A phenylalanine on a short helix, with a methionine and a valine close by, marks a hydrophobic patch on a DNA-binding helix-turn-helix protein from Bifidobacterium. The target sequence shown may be one domain of that protein, and the starting design is an 87-residue minibinder.

Target: MPCQDGMVPFMNRLLTRNRRRIEYSVVNTVKGGNGMEAQLMRLQDLRLEEGMSLEQLAGLSGVDHDRLAMFENNPETVRNMHLDTACQIAKALHCNVLELHPDEGWRGGIHCAESGLRDIRRTRGYTQSELSEMTGIPQPNISWFETGYRSTSGMRLDTARRLSEALQCDPTDFLKEAYRRYEFKCCI

Starting binder: PSPLERALEKLRILQQIEALYAKLSKVFNPEIARLFNEVIPEARIKAGSPEYERAKREFDEYVSKRLSGETVEEFRRLFRLIEELLA

Modelled complex:
Amino acid sequence: MPCQDGMVPFMNRLLTRNRRRIEYSVVNTVKGGNGMEAQLMRLQDLRLEEGMSLEQLAGLSGVDHDRLAMFENNPETVRNMHLDTACQIAKALHCNVLELHPDEGWRGGIHCAESGLRDIRRTRGYTQSELSEMTGIPQPNISWFETGYRSTSGMRLDTARRLSEALQCDPTDFLKEAYRRYEFKCCI
Amino acid sequence: PSPLERALEKLRILQQIEALYAKLSKVFNPEIARLFNEVIPEARIKAGSPEYERAKREFDEYVSKRLSGETVEEFRRLFRLIEELLA
């Protein structure tokens, strides 16, 4: 069912989020910010735009309150967040998982028909070695994710960002079907 | 282009989007709003996803039969501005 807060909730969210992103970029540029201050505010900004307390986000995402506080205060912990945790938070915030990442300039939401890292890589025509060079991710790690020796649900968010950018797909395409697809139709 | 110049360009685009949307929101009825809301999820737009392209096409077909050509072109311009903002 459509959300009753405004006729087009996704448009309101798009406008609000992008105004904050622009204003933050201006502040960091004018004040001489080097990205640290921006990184500390990204997750908090998304949460506050949704009007949530940390406790409310913890309840909706299933992620512990203290872990969320840590993510809001420490950008390095966000880069190293497991992909499944990032998906839980992004789902609760009605955003793409890459919006949680502190660095700007990423692409997300491009879903491909292939399932899993190996099929996506092979369809794009890259060897594991070529993908390793493109992303800076060690070739053995790519192999471990493809064979299932390491679960992609435990892939670090920054690793998932690098792979998805190189392969022009969404990080959720690396996960089992249950995590891979979600729809943003209206606020819950 | 400097980081500041990029930020100011995005602001200008956002302001155009806001002005155009305010004008176009006046023609919304519940069905136009529902279809429009299916086009706008930011992640789909950034991705250029099949879902975005389908929703955009369905919206365009619906409004083309019911609204003036000028208004339809304004919706098409709105979507182009949003794509540019998110690029």
């Amino acid at each position: 069912m459509p959300c009753q807060d405004g006729m087009v909730p996704f448009m309101n969210r798009l406008l609000t989020r992008n105004r904050r992103r622009i204003e933050y970029s201006v502040v960091n540029t004018v004040k001489g910010g080097n990205g640290m201050e921006a990184q500390l505010m990204r997750l908090q900004d998304l949460r506050l735009e949704e009007g949530m307390s940390l406790e409310q986000l913890a309840g909706l995402s299933g992620v512990d309150h203290d872990r969320l506080a840590m993510f809001e205060n420490n950008p390095e912990t966000v880069r190293n967040m497991h992909l499944d945790t990032a998906c839980q938070i992004a789902k609760a915030l009605h955003c793409n998982v890459l919006e949680l990442h502190p660095d700007e300039g990423w692409r997300g939401g491009i879903h491909c028909a292939e399932s899993g890292l190996r099929d996506i890589r092979r369809t794009r025509g890259y060897t594991q070695s070529e993908l390793s060079e493109m992303t800076g991710i060690p070739q053995p790690n790519i192999s471990w994710f493809e064979t299932g020796y390491r679960s992609t649900s435990g892939m670090r968010l920054d690793t998932a960002r690098r792979l998805s950018e190189a392969l022009q797909c969404d990080p959720t395409d690396f996960l089992k079907e249950a995590y891979r697809r979600y729809e943003f139709k209206c606020c819950i | 282009p400097s980081p500041l110049e990029r930020a100011l360009e995005k602001l200008r685009i956002l302001q155009q989007i806001e002005a155009l949307y305010a004008k176009l929101s006046k023609v919304f009825n519940p069905e136009i709003a529902r279809l429009f809301n299916e086009v706008i999820p930011e992640a789909r737009i950034k991705a250029g996803s099949p879902e975005y392209e389908r929703a955009k096409r369905e919206f365009d077909e619906y409004v083309s039969k019911r609204l003036s050509g000028e208004t339809v072109e304004e919706f098409r311009r709105l979507f182009r501005l949003i794509e540019e903002l998110l690029a």

The phenylalanine is target Phe10. Binder helix 2 lies against it and its neighbours Val8 and Met11, while helix 1 covers target Leu15, Arg19 and Ile22. Every structure and effect on binding described here is computed, not measured. Substitutions always refer to the binder.

## Trial 1: positions 4 and 46

The first trial combines p.Leu4Arg in helix 1 with p.Lys46Arg in the loop after helix 2. Leu4 rests on target Val26, and Lys46 lies near the similarly charged target Arg21. The pair is predicted to be tolerated, and the starting design remains the running best. Arg4 only grazes target Val26, Thr29 and Val30, while Arg46 preserves the likely repulsion.

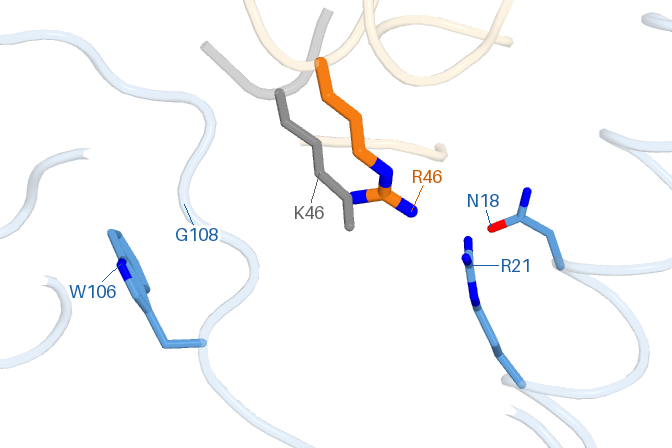
The p.Lys46Arg site, with the old side chain gray, the new one orange, and target Asn18, Arg21, Trp106 and Gly108 blue. Here and below, any dashes link polar atoms that lie close in one sampled model; only those that persist from model to model count as bonds in the text.

## Trial 2: positions 14 and 42

Next come p.Leu14Val in helix 1 and p.Glu42Val in helix 2. Binder Leu14 contacts target Leu15, Arg19 and Ile22; Glu42 hydrogen-bonds to target Asn18 and forms a salt bridge with Arg21. Computed binding goes down, and the pair is dropped. No reliable pose emerges, but valine's shorter reach and lack of polar groups could matter at either position.

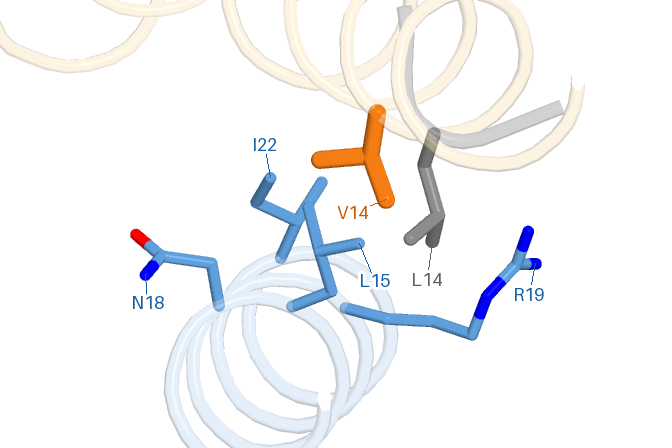
The p.Leu14Val site with target Leu15, Asn18, Arg19 and Ile22.

## Trial 3: positions 41 and 46

Here p.Pro41Glu accompanies p.Lys46Gly. Pro41, in helix 2, touches target Phe10 and Phe184, and Lys46 still sits near target Arg21. The result is a large predicted gain, and both substitutions enter the running best.

The binder shifts on the target. Glu41 lies against Phe10, and Gly46 skims target Asn96, Arg107, His111 and Asp170. Binder Arg6 and Lys10 reach target Trp106, and the Ala43 backbone hydrogen-bonds to target Arg107, although Glu42 loses its salt bridge. Removing proline may regularize the helix, and glycine may relieve repulsion or help the loop turn. Their contributions cannot be separated.

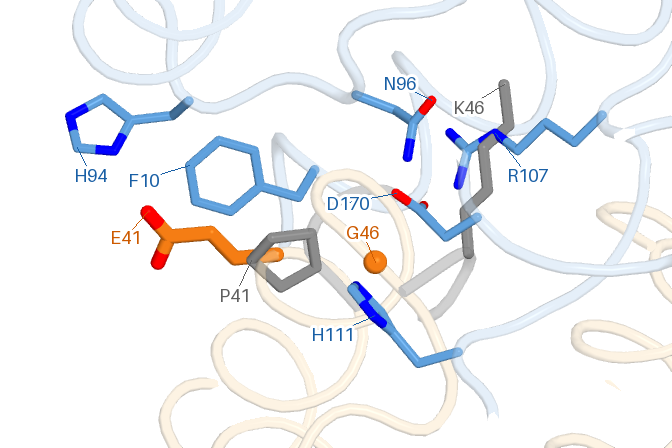
The p.Pro41Glu and p.Lys46Gly sites, with the old binder laid onto the new pose, beside target Phe10, His94, Asn96 and Arg107.

## Trial 4: positions 11, 18 and 86

Helix 1 receives p.Leu11Val and p.Glu18Val, and helix 4 receives p.Leu86Phe. The original residues contact target Ile22, Arg19 and Arg107, respectively, Glu18 through a salt bridge. The variant is predicted to bind far more weakly and is discarded. Its placement is uncertain; the missing charge, shortened side chain and added ring are all possible causes.

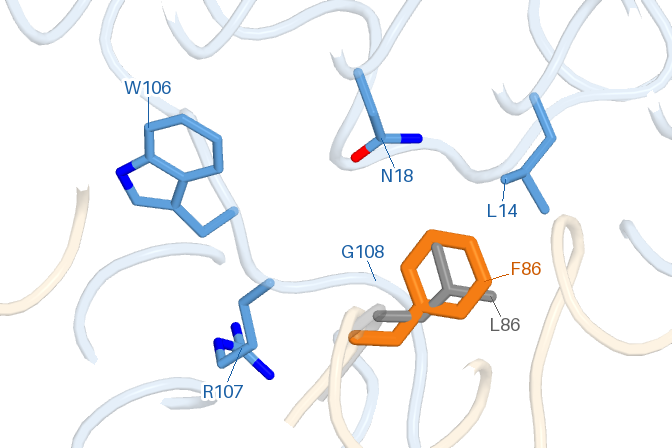
The p.Leu86Phe site with target Leu14, Asn18, Trp106 and Arg107.

## Trial 5: position 37

The single substitution p.Asn37Trp alters a helix 2 residue that fits against target Val8, Pro9 and Phe10 and hydrogen-bonds to the Phe10 backbone. It is predicted to be severely damaging and is not kept. The model finds no convincing pose. Tryptophan is probably too bulky to reproduce the small amide's close fit and hydrogen bond.

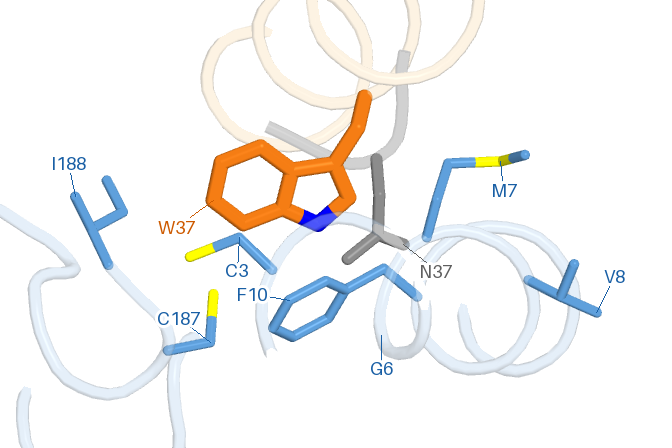
The p.Asn37Trp site with target Met7, Val8 and Phe10.

## Trial 6: positions 44, 46 and 87

This trial combines p.Arg44Met, p.Gly46Lys and p.Ala87Gln. Arg44, in helix 2, lies on target Phe10, Arg13 and Leu14, bringing its positive charge near Arg13 and Arg17. Gly46 and the terminal Ala87 make only glancing contacts. The variant is superior by the score and becomes the running best.

Met44 keeps the packing and extends it to target Arg17, plausibly benefiting from the absence of charge. Lys46 hydrogen-bonds to target His111 and Thr172 and pairs with Asp173, while Gln87 meets target Ile110. Some contacts of binder Ala43, Ala47 and Ser49 disappear. This comparison alone cannot apportion the credit.

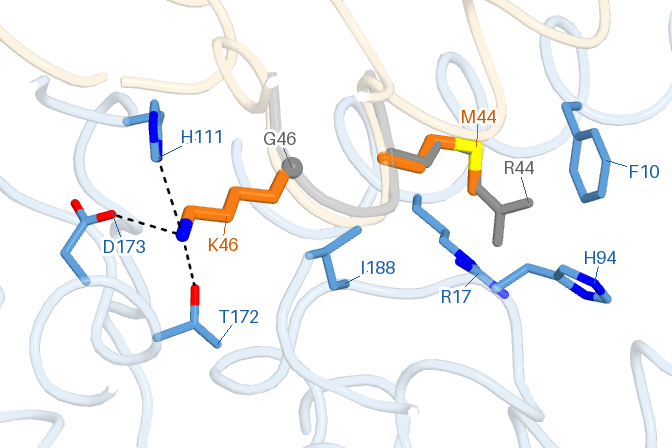
The p.Arg44Met and p.Gly46Lys sites with target Phe10, Arg17, His111, Thr172 and Asp173.

## Trial 7: position 46

On its own, p.Lys46Gly removes the loop side chain that bonds to target His111, Thr172 and Asp173. Computed binding goes up, and glycine is carried forward. Gly46 hardly contacts the target, but binder Ser49 returns to His111. The loop may settle better with glycine, and lysine's polar bonds may not repay the cost of shedding water. The preceding gain therefore appears to come from Met44, Gln87 or both.

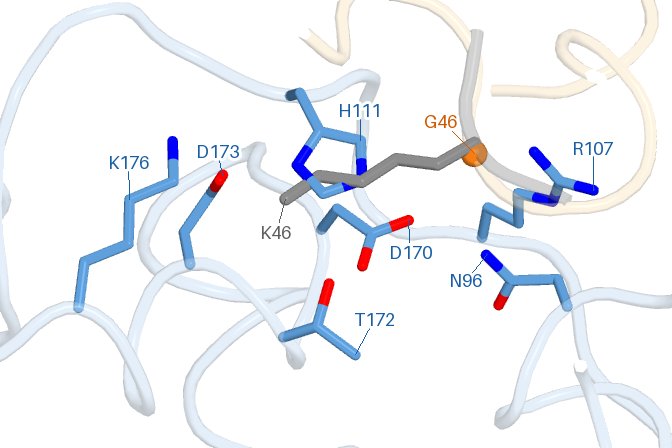
The p.Lys46Gly site with target His111, Asp170, Thr172 and Asp173.

## Trial 8: position 41

With p.Glu41Lys, the charge is reversed on a helix 2 residue touching target Phe10 and His94. Predicted binding is essentially unchanged, so Glu41 stays. Lysine touches the same two rings, suggesting that the side chain's hydrocarbon stem matters more than the sign of its charge.

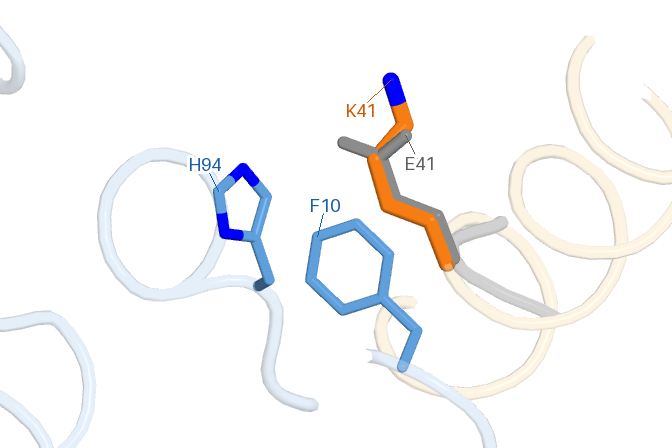
The p.Glu41Lys site with target Phe10 and His94.

## Trial 9: positions 41 and 47

Two aromatic residues arrive through p.Glu41Phe and p.Ala47Trp. Glu41 touches target Phe10 and His94; Ala47, in the loop, rests on target Ile110 and shares a backbone hydrogen bond with His111. A large predicted loss follows, and neither is retained. Those contacts persist, and Trp47 even adds packing and a hydrogen bond to target Gly109. The contacts do not explain the loss, though either ring might introduce strain.

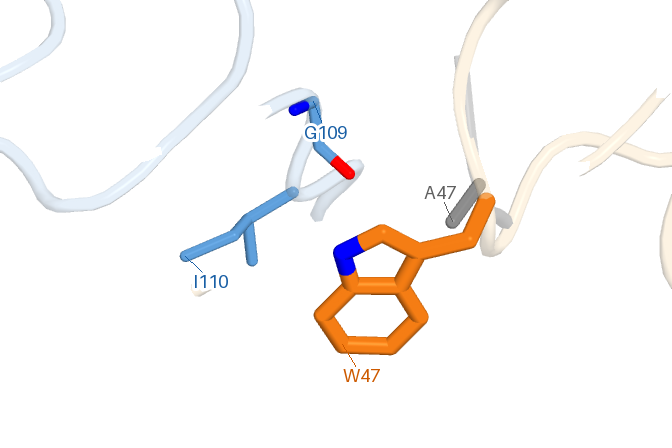
The p.Ala47Trp site with target Gly109 and Ile110.

## Trial 10: positions 41 and 45

In helix 2, p.Glu41Gln is paired with p.Ile45Leu. Both original residues touch target His94, and the Ile45 backbone hydrogen-bonds to target Asn96. The variant is inferior by the score and is set aside. Gln41 keeps target Phe10 but loses His94, whereas Leu45 retains isoleucine's contacts. A poorer fit around the histidine is plausible, with neither substitution isolated.

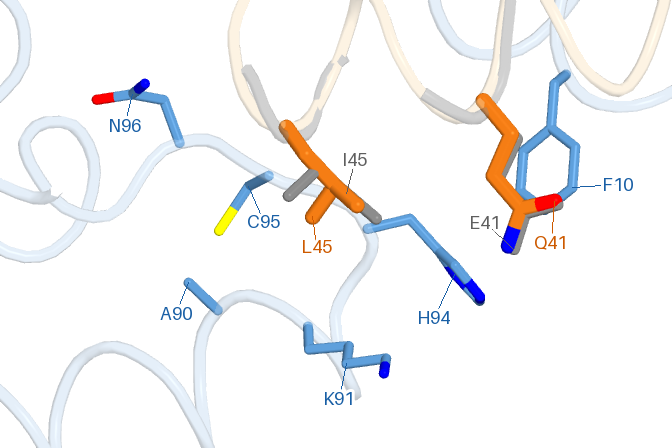
The p.Ile45Leu and p.Glu41Gln sites with target Phe10, His94 and Asn96.

## Trial 11: positions 6 and 36

The substitutions are p.Arg6Gln, where helix 1 brushes target Trp106, and p.Phe36Tyr, where helix 2 covers target Val8 and Met11. Computed binding holds steady, leaving the running best in place. Both sets of contacts survive. Tyrosine preserves the aromatic ring, and there appears to be room for its hydroxyl.

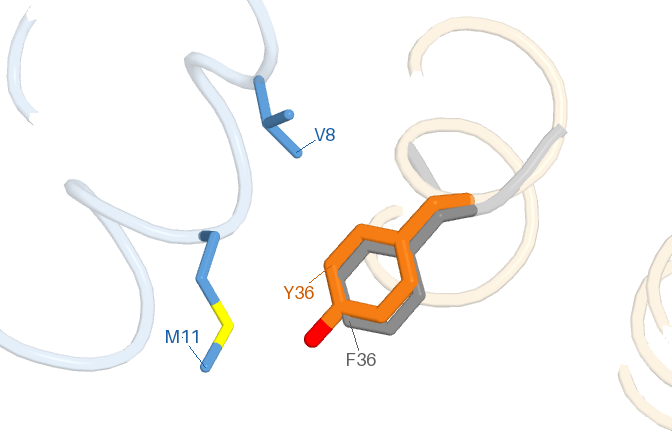
The p.Phe36Tyr site with target Val8 and Met11.

## Trial 12: position 28

In the loop before helix 2, p.Phe28Asp replaces a ring resting on target Val8. It is predicted to be tolerated, without displacing the running best. Asp28 makes only faint contact with target Cys3 and Gln4. Binder Phe36 also loses target Val8, and Met44 loses target Arg17, suggesting that these particular contacts contribute little.

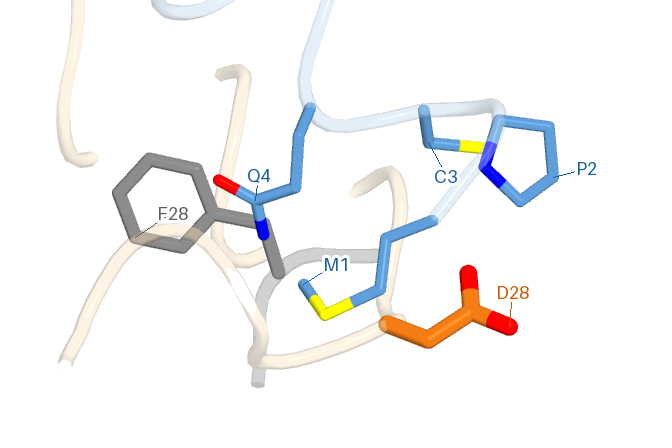
The p.Phe28Asp site, with the old binder laid onto the new pose, beside target Met1, Pro2, Cys3 and Gln4.

## Trial 13: position 44

The substitution p.Met44Glu puts an acid where methionine contacts target Phe10, Arg13, Leu14, Arg17 and His94. The variant is predicted to bind more weakly, so Met44 remains. Glu44 forms salt bridges with both arginines and keeps the backbone hydrogen bonds, but loses contact with Phe10 and His94. Broad nonpolar packing appears to be worth more here than complementary charge.

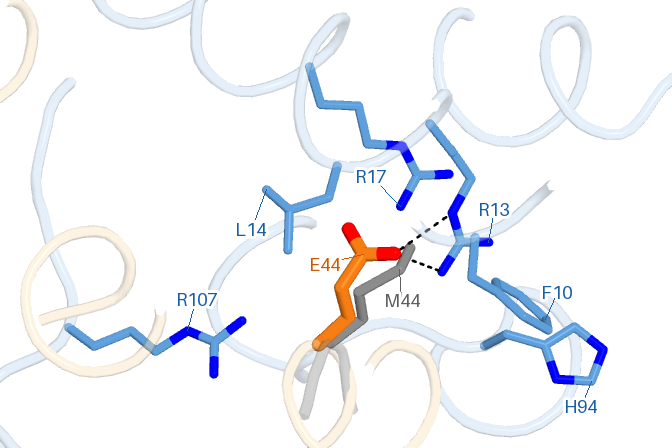
The p.Met44Glu site with target Phe10, Arg13, Leu14, Arg17 and His94.

## Trial 14: positions 7, 17 and 45

This trial joins p.Ala7Gly and p.Ile17Glu in helix 1 with p.Ile45Met. Ala7 lightly touches target Ile22, Ser25 and Val26, Ile17 grazes target Met11 and Leu15, and Ile45 rests on target His94. Computed binding falls sharply, and the set is rejected.

Met45 extends to target Cys95 and Arg181, while Glu17 presses against Met11 and Leu15. Binder Leu4, Met44 and Leu85 each lose a contact. A charge on a hydrophobic surface and a helix-loosening glycine are both plausible liabilities, though neither is tested alone.

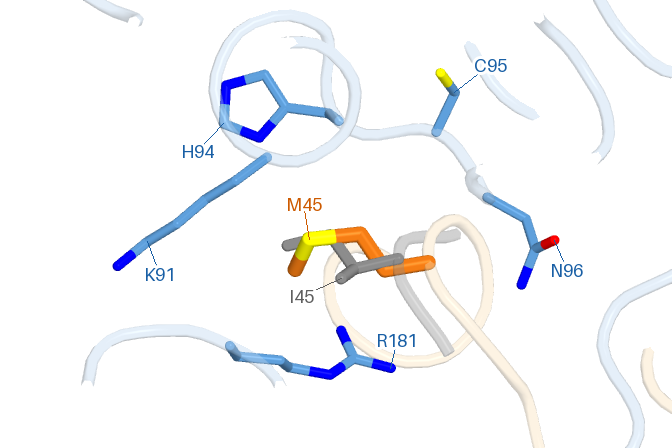
The p.Ile45Met site with target His94, Cys95, Asn96 and Arg181.

## Trial 15: positions 30 and 87

Here p.Pro30Arg changes a helix 2 residue that skims target Met7, and p.Gln87Leu changes the terminal residue on target Gly109 and Ile110. The score shows little difference, and the running best stands. Both replacements keep those contacts, and Leu87 adds a backbone hydrogen bond with target Arg107. These outlying positions seem permissive.

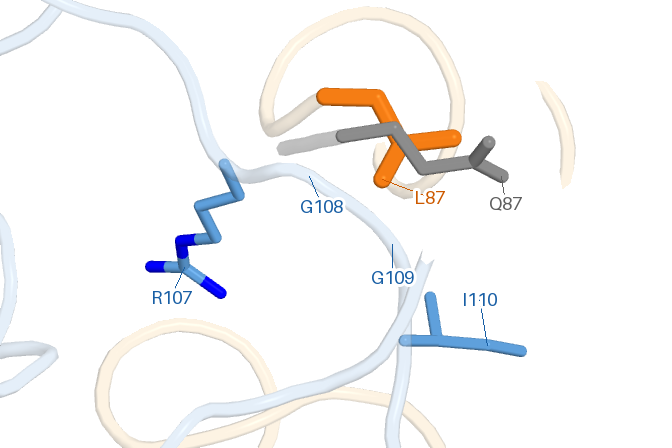
The p.Gln87Leu site with target Arg107, Gly109 and Ile110.

## Trial 16: positions 14, 43 and 47

The substitutions p.Leu14Phe, p.Ala43Asp and p.Ala47Thr are made together. Binder Leu14 covers target Leu15, Arg19 and Ile22, while the backbones of Ala43 and Ala47 bond to target Arg107 and His111, respectively. The combination is predicted to be neutral and is not adopted. Phe14 additionally reaches target Asn18, Thr47 hydrogen-bonds to Arg107, and both backbone bonds persist. Lost contacts at binder Leu4 and Glu18 may offset the additions.

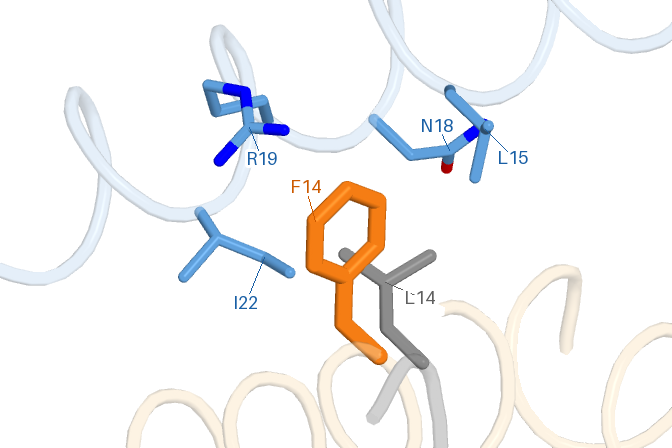
The p.Leu14Phe site with target Leu15, Asn18, Arg19 and Ile22.

## Trial 17: position 82

In helix 4, p.Ile82Arg replaces a residue lying against target Met11. The predicted loss is large, and isoleucine is retained. Arg82 contacts target Leu14 instead, while binder Leu14 leaves target Leu15 and Ile45 leaves target His94. A long, charged side chain probably fits this hydrophobic patch poorly and unsettles the surrounding packing.

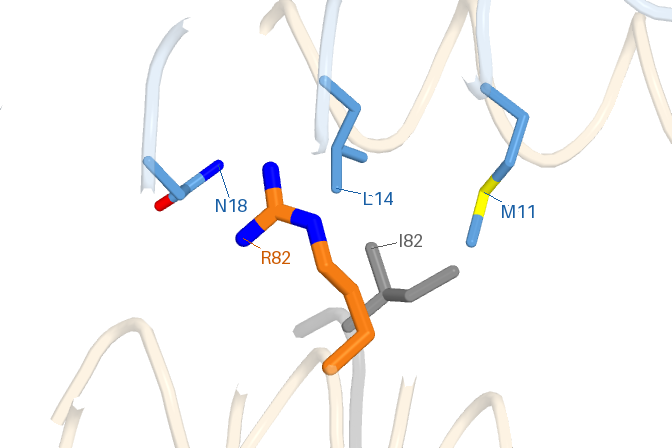
The p.Ile82Arg site with target Met11, Leu14 and Asn18.

## Trial 18: positions 14, 33 and 45

This variant carries p.Leu14Ile, p.Ala33Lys and p.Ile45Arg. Binder Leu14 contacts target Leu15, Arg19 and Ile22; in helix 2, Ala33 meets target Met7 and Ile45 meets target His94. The set is predicted to be strongly damaging and is discarded.

Ile14 loses target Leu15 and Ile22, Lys33 moves to target Val8, and Arg45 trades His94 for a hydrogen bond to the target Lys91 backbone. Binder Ile82 also leaves target Met11. Disrupted packing probably outweighs the new contacts, but no single substitution can be blamed.

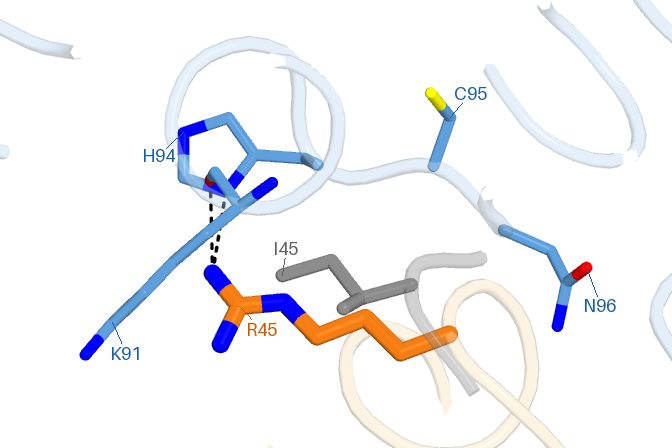
The p.Ile45Arg site with target Lys91, His94, Cys95 and Asn96.

## The resulting design

The overall best comes from trial 7 and carries p.Pro41Glu, p.Arg44Met, p.Lys46Gly and p.Ala87Gln. It is predicted to bind far more tightly than the starting design, and its interface is modelled with confidence.

Final binder: PSPLERALEKLRILQQIEALYAKLSKVFNPEIARLFNEVIEEAMIGAGSPEYERAKREFDEYVSKRLSGETVEEFRRLFRLIEELLQ

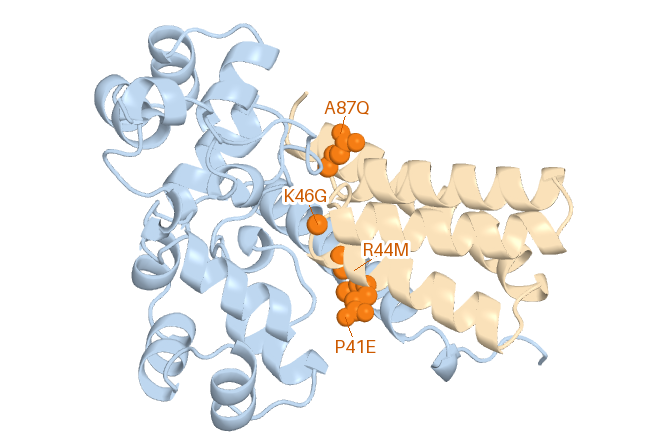
The final complex, with the target pale blue, the binder pale orange, and side chains that differ from the start as orange spheres.

## What the predictions favor

The predictions favor close, largely nonpolar packing around target Phe10, Met11 and Leu14. Binder Ile40 spans all three, Met44 suits the site better than glutamate, and position 82 prefers isoleucine to arginine. Position 36 accepts phenylalanine or tyrosine, while position 37 favors the small, hydrogen-bonding asparagine over tryptophan.

Beside target His94, position 41 accepts glutamate or lysine. Ile45 is the cautious choice, although its replacements are tested only in combinations. Glycine is favored at 46, amid backbone hydrogen bonds to target Asn96, Arg107 and His111. On helix 1, leucine or phenylalanine at 14 covers target Leu15 and Ile22, and Glu18 pairs with target Arg19. Positions 4, 6, 28, 30 and 87 appear more forgiving.

The changes to avoid are charge at 44 or 82, great bulk at 37 and, less certainly, β-branched residues at 14 or aromatic rings at both 41 and 47. On this target, added salt bridges are not predicted to compensate for poorer packing.